# Redesigning an antibody against a MarR family regulator

Our target is a MarR family transcriptional regulator from Alistipes, possibly just one domain of it, and our binder is an antibody Fv.

Target sequence: MILKPLHIRFLAAMQNIVEDKKARRVVPSAALSMELVHFLKLSRAEVERIGAELATAGEISTGDTINQKYYKPSNE

Starting design: VH: EVKLEESGGGLVQPGGSMKLSCVASGITFRRYIWSWVRQSPEKGLEWVAEIQGSSKVIATHYAASVKGRFTISRDDSKSSVYLQMNNLRPEDTGIYYCTTIIDPMKYKSYWGQGTSLTVSS VL: DIVLTQSPASLAVSLGQRATISCRASESVKRDDFNFLNWFQQRPGQPPKLLIYAASNLASGVPARFSGSGSGTDFSLNIHPMEEDDTAMYFCQQEHNGKYTFGGGTKLEIK

Structure prediction before any mutation:
């Protein structure tokens, strides 16, 4: 897919969060919906819509926790 | 101690170019979003540009007043952020701060002392 | 862009009294239950310093005599009791769609 500016912002934010968690040895090293809400200053619905678009396109992996979705690079 | 040190300001003619640099120490540079914010008596504080992301994905944003003329960049190995300014106008005059503004996850806000730019004939 | 309008532009307050500074946003800065509006202090000759984030949360090391309130489009910074070190410019700030704006500033002085 062709990435729009908002997709690029999402990916950059997700990478910052994931790399920070890896450096602190936090497992799982995935970005949570609410972390992206605060990082991007978007509603949760907007964050999860963008994440679903990127996951459908194969750009990222997504899944569920008890309370929210998580996002990480596809090969992890 | 966190220290941000801007450099590269000075006097330049309208239409000219200038490159600002900012070196960070005492901080894990790659874990922050970096911005340039300028200040003048006429316009107060005005955000100019930000650079966000990691070595794999970089996102940049610009104020409308500078888009197409200014380019923000970073070098993680030198803990440095840069602002290339082209086609300068008198209204670009001000003190330029290198800053995190506010980190949304850590709520850390770091600012340099600023470097002065004057665009005048 | 979201315009932030501060009032008053200038304020003189006696030591120990209350100072109140207002910020109005041209569009809501509320997202779900969060208000993405911050306050900065700038003392003479210094860069800005974060005071309040997300409308009402004190930044690290900021004394409790500073407080923030409001929601949506209308916000206030409150300083009580006023101290000599509080003589400064105060700015509200927000970020929306990757763009940042600051209020025009309020100059606060001891009366």

Residues are numbered sequentially along each chain. The structures and binding effects here may be plausible, but all are computed rather than measured.

The starting design rests its heavy-chain CDR-H1 and CDR-H2 loops along the target's helical stretch from Arg9 to Asp20, while heavy-chain Ile33, Gln52, Pro104 and Met105 gather around the target's Phe39. Light-chain CDR-L1 covers target residues Met34 to Arg44, and light-chain Glu95 pairs with the target's Lys41. Each design is compared with the parent sequence, the best one so far.

1. With alanine in place of heavy-chain Pro104 and serine in place of light-chain Asp32, the variant shows far poorer predicted binding. In the parent, Pro104 of CDR-H3 presses against the target's Phe39, while Asp32 of CDR-L1 touches target Ser43 and hydrogen-bonds to the Arg44 backbone. Smaller side chains may weaken both contacts, but the variant has no reliable pose to inspect.

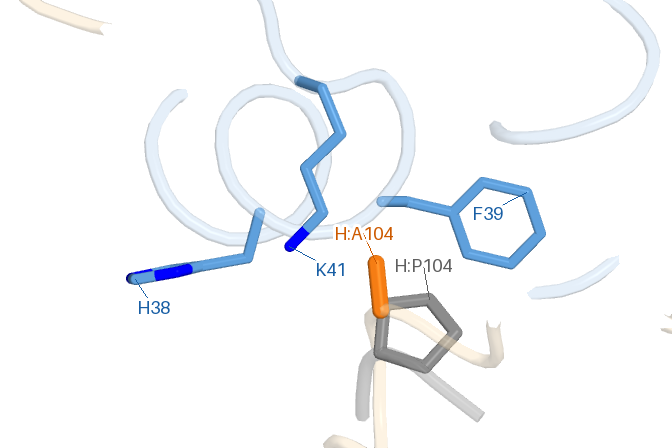
Alanine replacing heavy-chain Pro104 near target His38, Phe39 and Lys41, with the old side chain gray, the new one orange and target residues blue. The close-ups each come from a single predicted structure, whose polar contacts are dashed; some don't hold up in repeat predictions, and the text doesn't count them.

2. Between the parent sequence and a design with lysine in place of light-chain Arg31 and tyrosine in place of light-chain Phe36, the better predicted binder is the parent, by far. These CDR-L1 residues originally lie against the target's Leu42 and Lys41, respectively. Both substitutions look conservative, and without a dependable model of the complex, the loss goes unexplained.

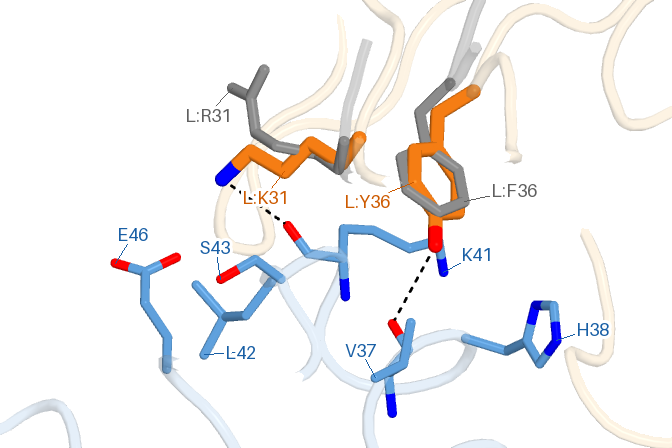
Light-chain Lys31 and Tyr36 substitutions, with target His38, Lys41, Leu42 and Ser43.

3. A design with proline in place of light-chain Phe34 and methionine in place of light-chain Phe36 is predicted to bind much less strongly. The Phe34 ring covers the target's Met34, Val37 and His38, and Phe36 meets target Lys41. No convincing pose emerges, perhaps because CDR-L1 gives up both flat surfaces and proline constrains its backbone.

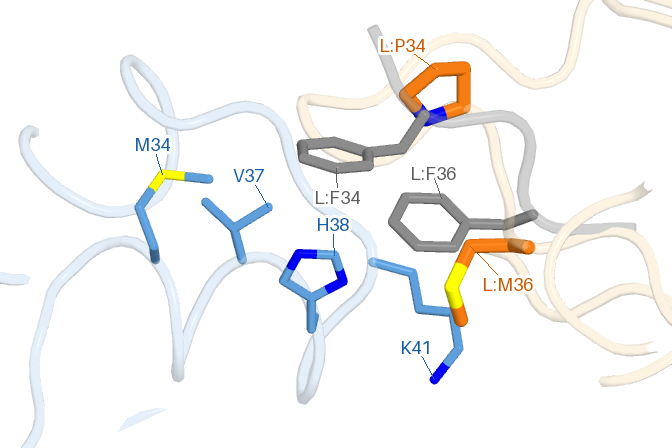
Light-chain Pro34 and Met36 substitutions laid onto the parent's pose, by target Met34, Val37, His38 and Lys41.

4. Putting isoleucine in place of light-chain Phe34 and serine in place of light-chain Glu95 greatly destabilizes the modelled complex. Isoleucine is hydrophobic but lacks the ring's breadth, and serine cannot reproduce the salt bridge from Glu95, in CDR-L3, to the target's Lys41. Either could matter, and the variant's placement is too uncertain to say more.

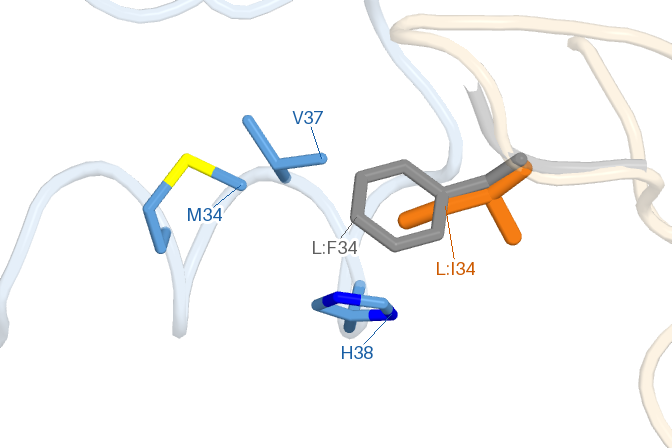
Isoleucine replacing light-chain Phe34, laid onto the parent's pose by target Met34, Val37 and His38.

5. With serine in place of heavy-chain Arg31 and glycine in place of heavy-chain Tyr32, the antibody is expected to bind more tightly. Arg31, in CDR-H1, forms a salt bridge with the target's Asp20 but also sits near its positive Arg24. Ser31 instead touches target Glu19 and Asp20 and makes a backbone hydrogen bond to Asn16. Tyr32 has no stable contact, and Gly32 only grazes Asn16. Less repulsion and a closer-fitting loop may outweigh the lost bridge. This becomes the parent sequence.

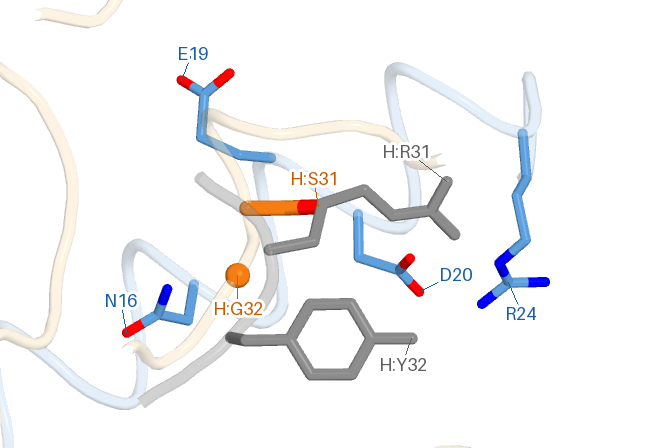
Heavy-chain Ser31 and Gly32 substitutions, with target Asn16, Glu19, Asp20 and Arg24.

6. Relative to the parent sequence, arginine in place of heavy-chain Lys106 and histidine in place of light-chain Gly98 seem to disfavor complex formation in the model. Like lysine, Arg106 in CDR-H3 pairs with the target's Asp20 while lying near Arg24. Gly98, in CDR-L3, only brushes target Arg9, whereas histidine reaches Leu40 and hydrogen-bonds to the Phe39 backbone. However, light-chain Glu95 loses the parent's salt bridge to target Arg9, which may cancel those gains.

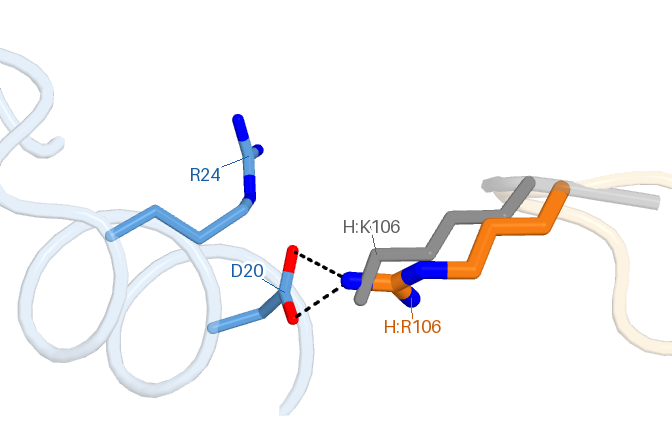
Arginine replacing heavy-chain Lys106, with target Asp20 and Arg24.

7. The variant with glutamine in place of heavy-chain Gly53 and isoleucine in place of heavy-chain Val57 shows better predicted binding. Position 53 loses its backbone hydrogen bond to the target's Asn16, and Ile57 keeps valine's contacts with target Leu11 and Ala12. Heavy-chain Ser31 lets go of target Glu19 and Asp20, but heavy-chain Ser54 now touches Gln15 and heavy-chain Ser55 hydrogen-bonds to Glu19. The benefit may come from reseating CDR-H2 as a whole. Both substitutions carry forward.

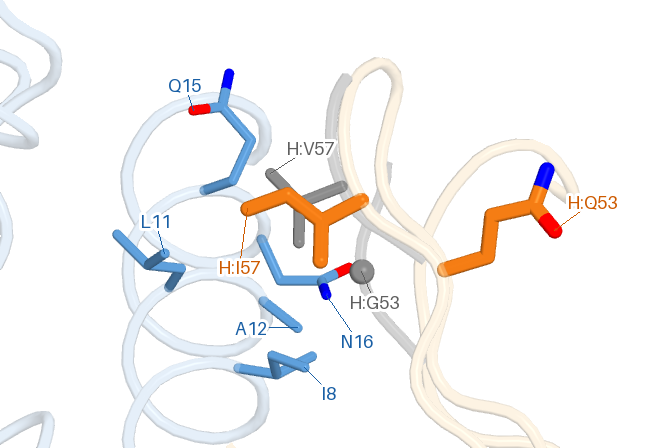
Heavy-chain Gln53 and Ile57 substitutions, with target Leu11, Ala12, Gln15 and Asn16.

8. Set a design with arginine in place of heavy-chain Tyr107 and glycine in place of light-chain Arg31 against the parent sequence, and the parent is predicted to be much the better binder. Tyr107, in CDR-H3, only skims the target's His38, while Arg31 leans on target Leu42. Glycine removes that side chain and may loosen CDR-L1, though there is no trustworthy pose to check.

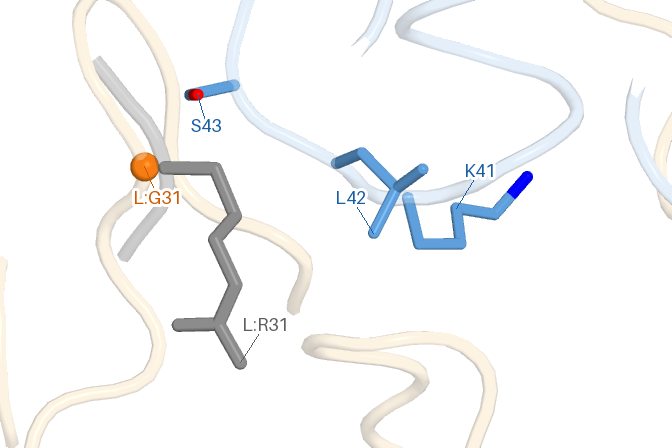
Glycine replacing light-chain Arg31, with target Lys41, Leu42 and Ser43.

9. With proline in place of heavy-chain Ser55 and tryptophan in place of light-chain Phe36, the design probably binds far less strongly, according to the prediction. Proline still touches the target's Glu19 but, having neither a hydroxyl nor a backbone NH, loses serine's hydrogen bonds. Phe36 in this parent spans target Val37, His38 and Lys41, and the bulkier tryptophan misses Val37. Both losses plausibly contribute.

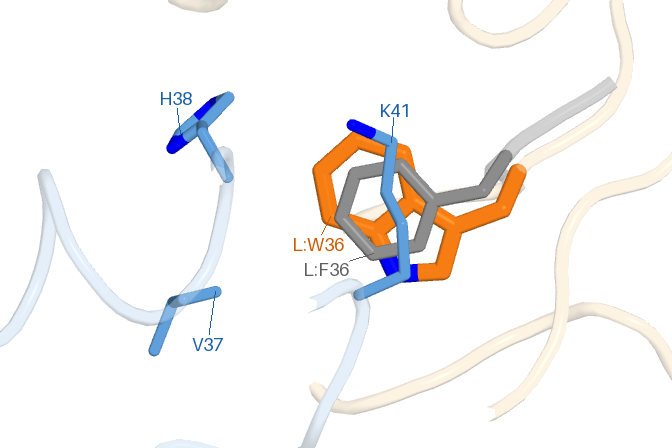
Tryptophan replacing light-chain Phe36, with target Val37, His38 and Lys41.

10. Leucine in place of heavy-chain Tyr107, with tyrosine in place of light-chain Phe36, sharply destabilizes the predicted complex. Leu107 loses tyrosine's faint contact with the target's His38. Tyr36 hydrogen-bonds to that histidine and keeps Lys41, but both it and light-chain Phe34 lose target Val37. As in design 2, tyrosine here accompanies a large drop, suggesting that a hydroxyl is a poor trade for snug packing.

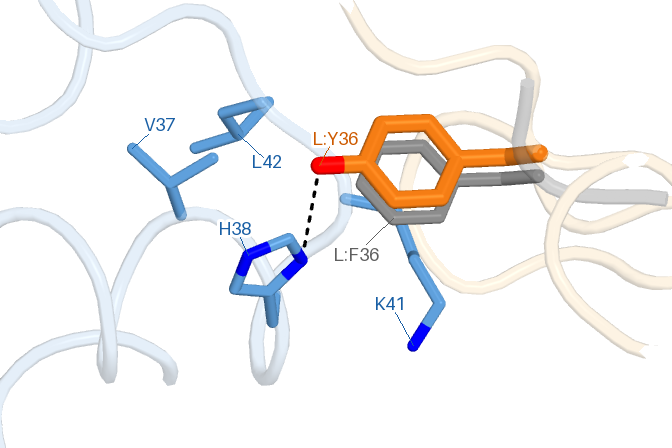
Tyrosine replacing light-chain Phe36, with target Val37, His38, Lys41 and Leu42.

11. Given tyrosine in place of heavy-chain Ser55 and glutamine in place of light-chain Gly98, the antibody is expected to bind much less tightly. Little Ser55 hydrogen-bonds to the target's Glu19, and Gly98 sits at the edge of target Arg9. Larger residues may crowd either spot, although the model settles on no clear arrangement.

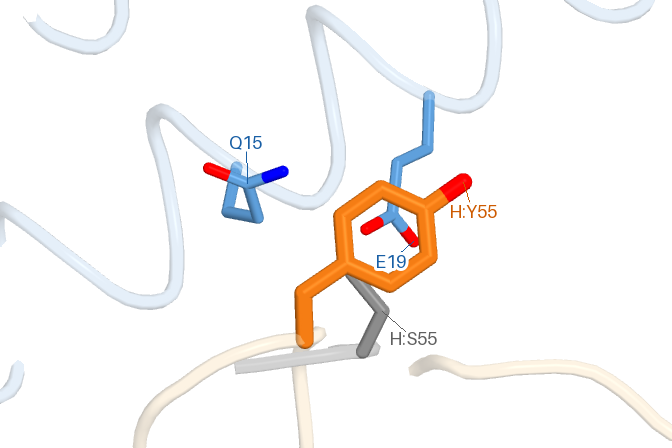
Tyrosine replacing heavy-chain Ser55, laid onto the parent's pose by target Gln15 and Glu19.

12. Lysine in place of heavy-chain Ala59 and tryptophan in place of light-chain Phe34 appear to strongly disfavor the computed complex. Ala59, in CDR-H2, lightly touches the target's Ile8 and Ala12, an unpromising setting for a charge. Tryptophan may overfill phenylalanine's place on target Met34, Val37 and His38. Both ideas are tentative, since no credible pose results.

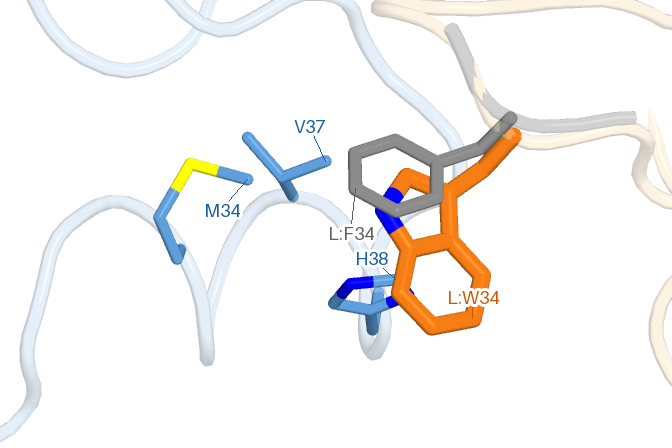
Tryptophan replacing light-chain Phe34, laid onto the parent's pose by target Met34, Val37 and His38.

13. The variant with proline in place of heavy-chain Ile33 and aspartate in place of light-chain Phe36 shows much poorer modelled binding. Pro33, in CDR-H1, loses isoleucine's hold on the target's Phe39. Asp36 touches target Lys41 without forming a salt bridge and gives up Val37 and His38. Light-chain Asp33 gains a hydrogen bond to His38, apparently too little to replace the hydrophobic packing.

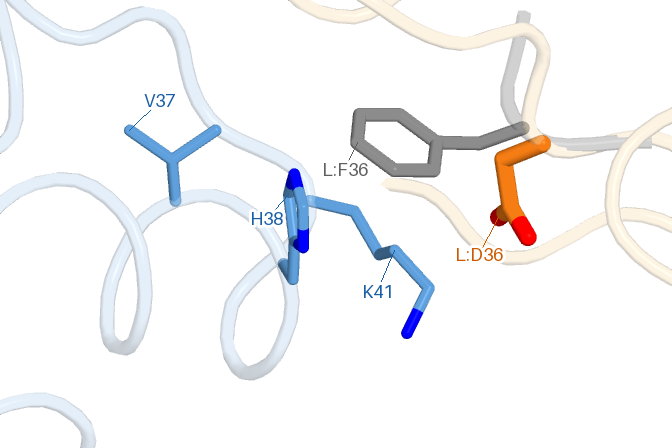
Aspartate replacing light-chain Phe36, with target Val37, His38 and Lys41.

14. Of a design with serine in place of heavy-chain Lys56 and tyrosine in place of light-chain Asp32, and its parent sequence, the far better predicted binder is the parent. Lys56, in CDR-H2, rests on the target's Gln15, which serine may not reach. Tyrosine may fit badly where compact aspartate meets the target's Arg44 backbone. The variant cannot be placed with confidence.

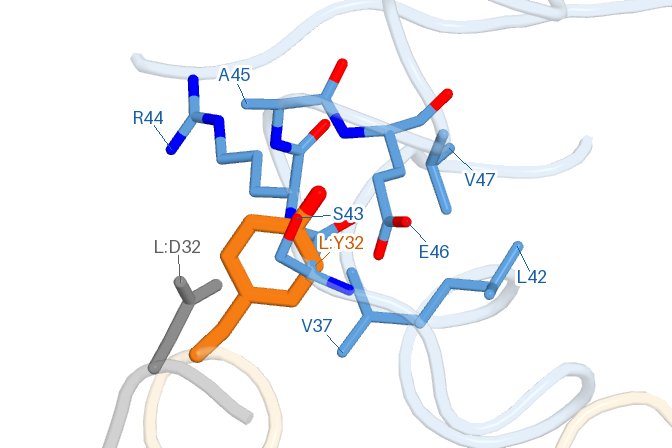
Tyrosine replacing light-chain Asp32, laid onto the parent's pose by target Ser43, Arg44 and Ala45.

15. A design with leucine in place of heavy-chain Ile57 and glutamate in place of light-chain Asp32 is predicted to bind far less strongly. Leu57 retains the target's Leu11 and Ala12. Glu32 keeps the hydrogen bond to the target's Arg44 backbone, trading Ser43 for packing against Met34 and Arg44. Elsewhere, heavy-chain Gly32 loses a backbone hydrogen bond to target Asn16 and light-chain Phe34 leaves Val37, but other contacts form, so the size of the drop is hard to explain.

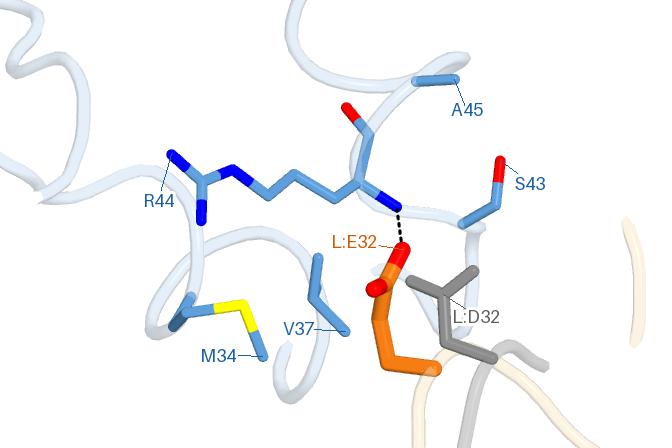
Glutamate replacing light-chain Asp32, with target Met34, Ser43 and Arg44.

16. Methionine in place of heavy-chain Gln52, with tryptophan in place of light-chain Gly98, destabilizes the predicted complex. Met52, in CDR-H2, keeps glutamine's contacts with the target's Ala12 and Phe39 and adds Arg9 and Ala13. Trp98 reaches target Leu6, Arg9 and Leu42. Meanwhile, heavy-chain Lys56, His61 and Met105 lose target Gln15, Arg9 and Asn16, respectively, so the added bulk may displace its neighbors.

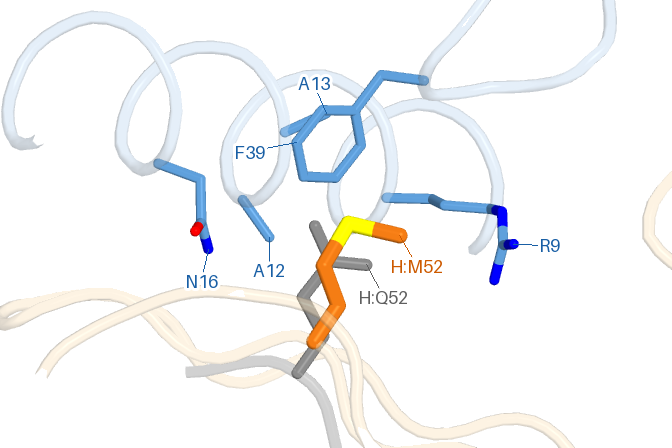
Methionine replacing heavy-chain Gln52, with target Arg9, Ala12, Ala13 and Phe39.

17. With serine in place of heavy-chain Phe29 and isoleucine in place of heavy-chain Gln52, the antibody is expected to bind more tightly. Phe29, in CDR-H1, has no lasting target contact, whereas Ser29 touches target Asn16 and hydrogen-bonds to Glu19. Position 52 moves from target Ala12 and Phe39 to Ile8 and Arg9 as the pose shifts. Heavy-chain Gly32 and Ser55 lose backbone hydrogen bonds, but heavy-chain Thr28 and Arg30 gain bonds to target Asp20 and Glu19, respectively. This closer engagement of CDR-H1 may explain the gain, and both substitutions are kept.

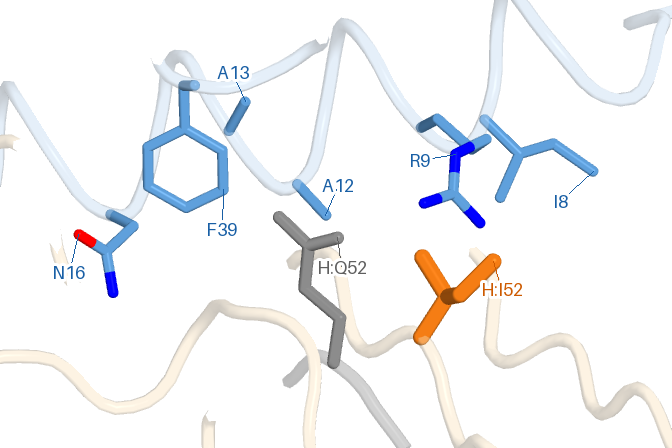
Isoleucine replacing heavy-chain Gln52, with target Ile8, Arg9, Ala12 and Phe39.

Design 17 is the best overall, with a confidently modelled interface and far better predicted binding than the start. It carries heavy-chain Ser29, Ser31, Gly32, Ile52, Gln53 and Ile57, with the light chain unchanged.

Final design: VH: EVKLEESGGGLVQPGGSMKLSCVASGITSRSGIWSWVRQSPEKGLEWVAEIIQSSKIIATHYAASVKGRFTISRDDSKSSVYLQMNNLRPEDTGIYYCTTIIDPMKYKSYWGQGTSLTVSS VL: DIVLTQSPASLAVSLGQRATISCRASESVKRDDFNFLNWFQQRPGQPPKLLIYAASNLASGVPARFSGSGSGTDFSLNIHPMEEDDTAMYFCQQEHNGKYTFGGGTKLEIK

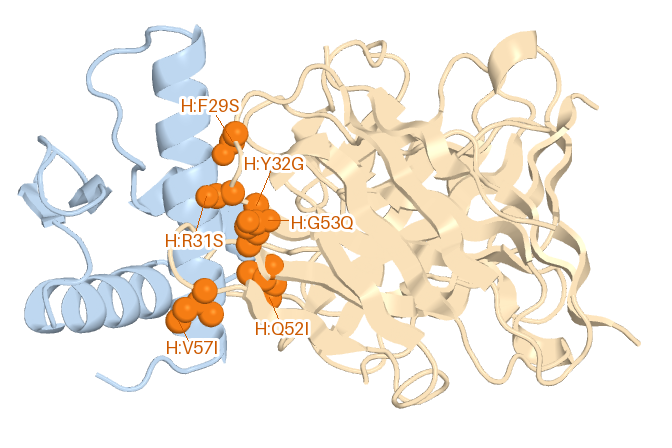
The final complex, with the target pale blue, the binder pale orange and side chains that differ from the start as orange spheres.

## What this target wants

Along the target's Gln15, Asn16, Glu19 and Asp20, the predictions favor small hydrogen-bonding residues: heavy-chain Thr28, Ser29, Ser31 and Ser55. Hydrophobic heavy-chain Ile52, Ile57 and Ala59 suit the patch around target Ile8, while heavy-chain Ile33 and Pro104 hold target Phe39.

Around the target's Val37 and His38, they favor phenylalanine at light-chain 34 and 36, with light-chain Arg31 and Asp32 along the neighboring target loop. Complementary charges complete the modelled interface: heavy-chain Glu50 with target Arg9, light-chain Glu95 with target Arg9 and Lys41, heavy-chain Lys106 with target Asp20, and heavy-chain Lys56 with target Glu59.

Because substitutions come in pairs, no single one can take the credit or blame. Still, the predictions favor avoiding proline or tyrosine at heavy-chain 55, larger residues at light-chain 98, and changes to the CDR-L1 contact residues, even conservative-looking ones.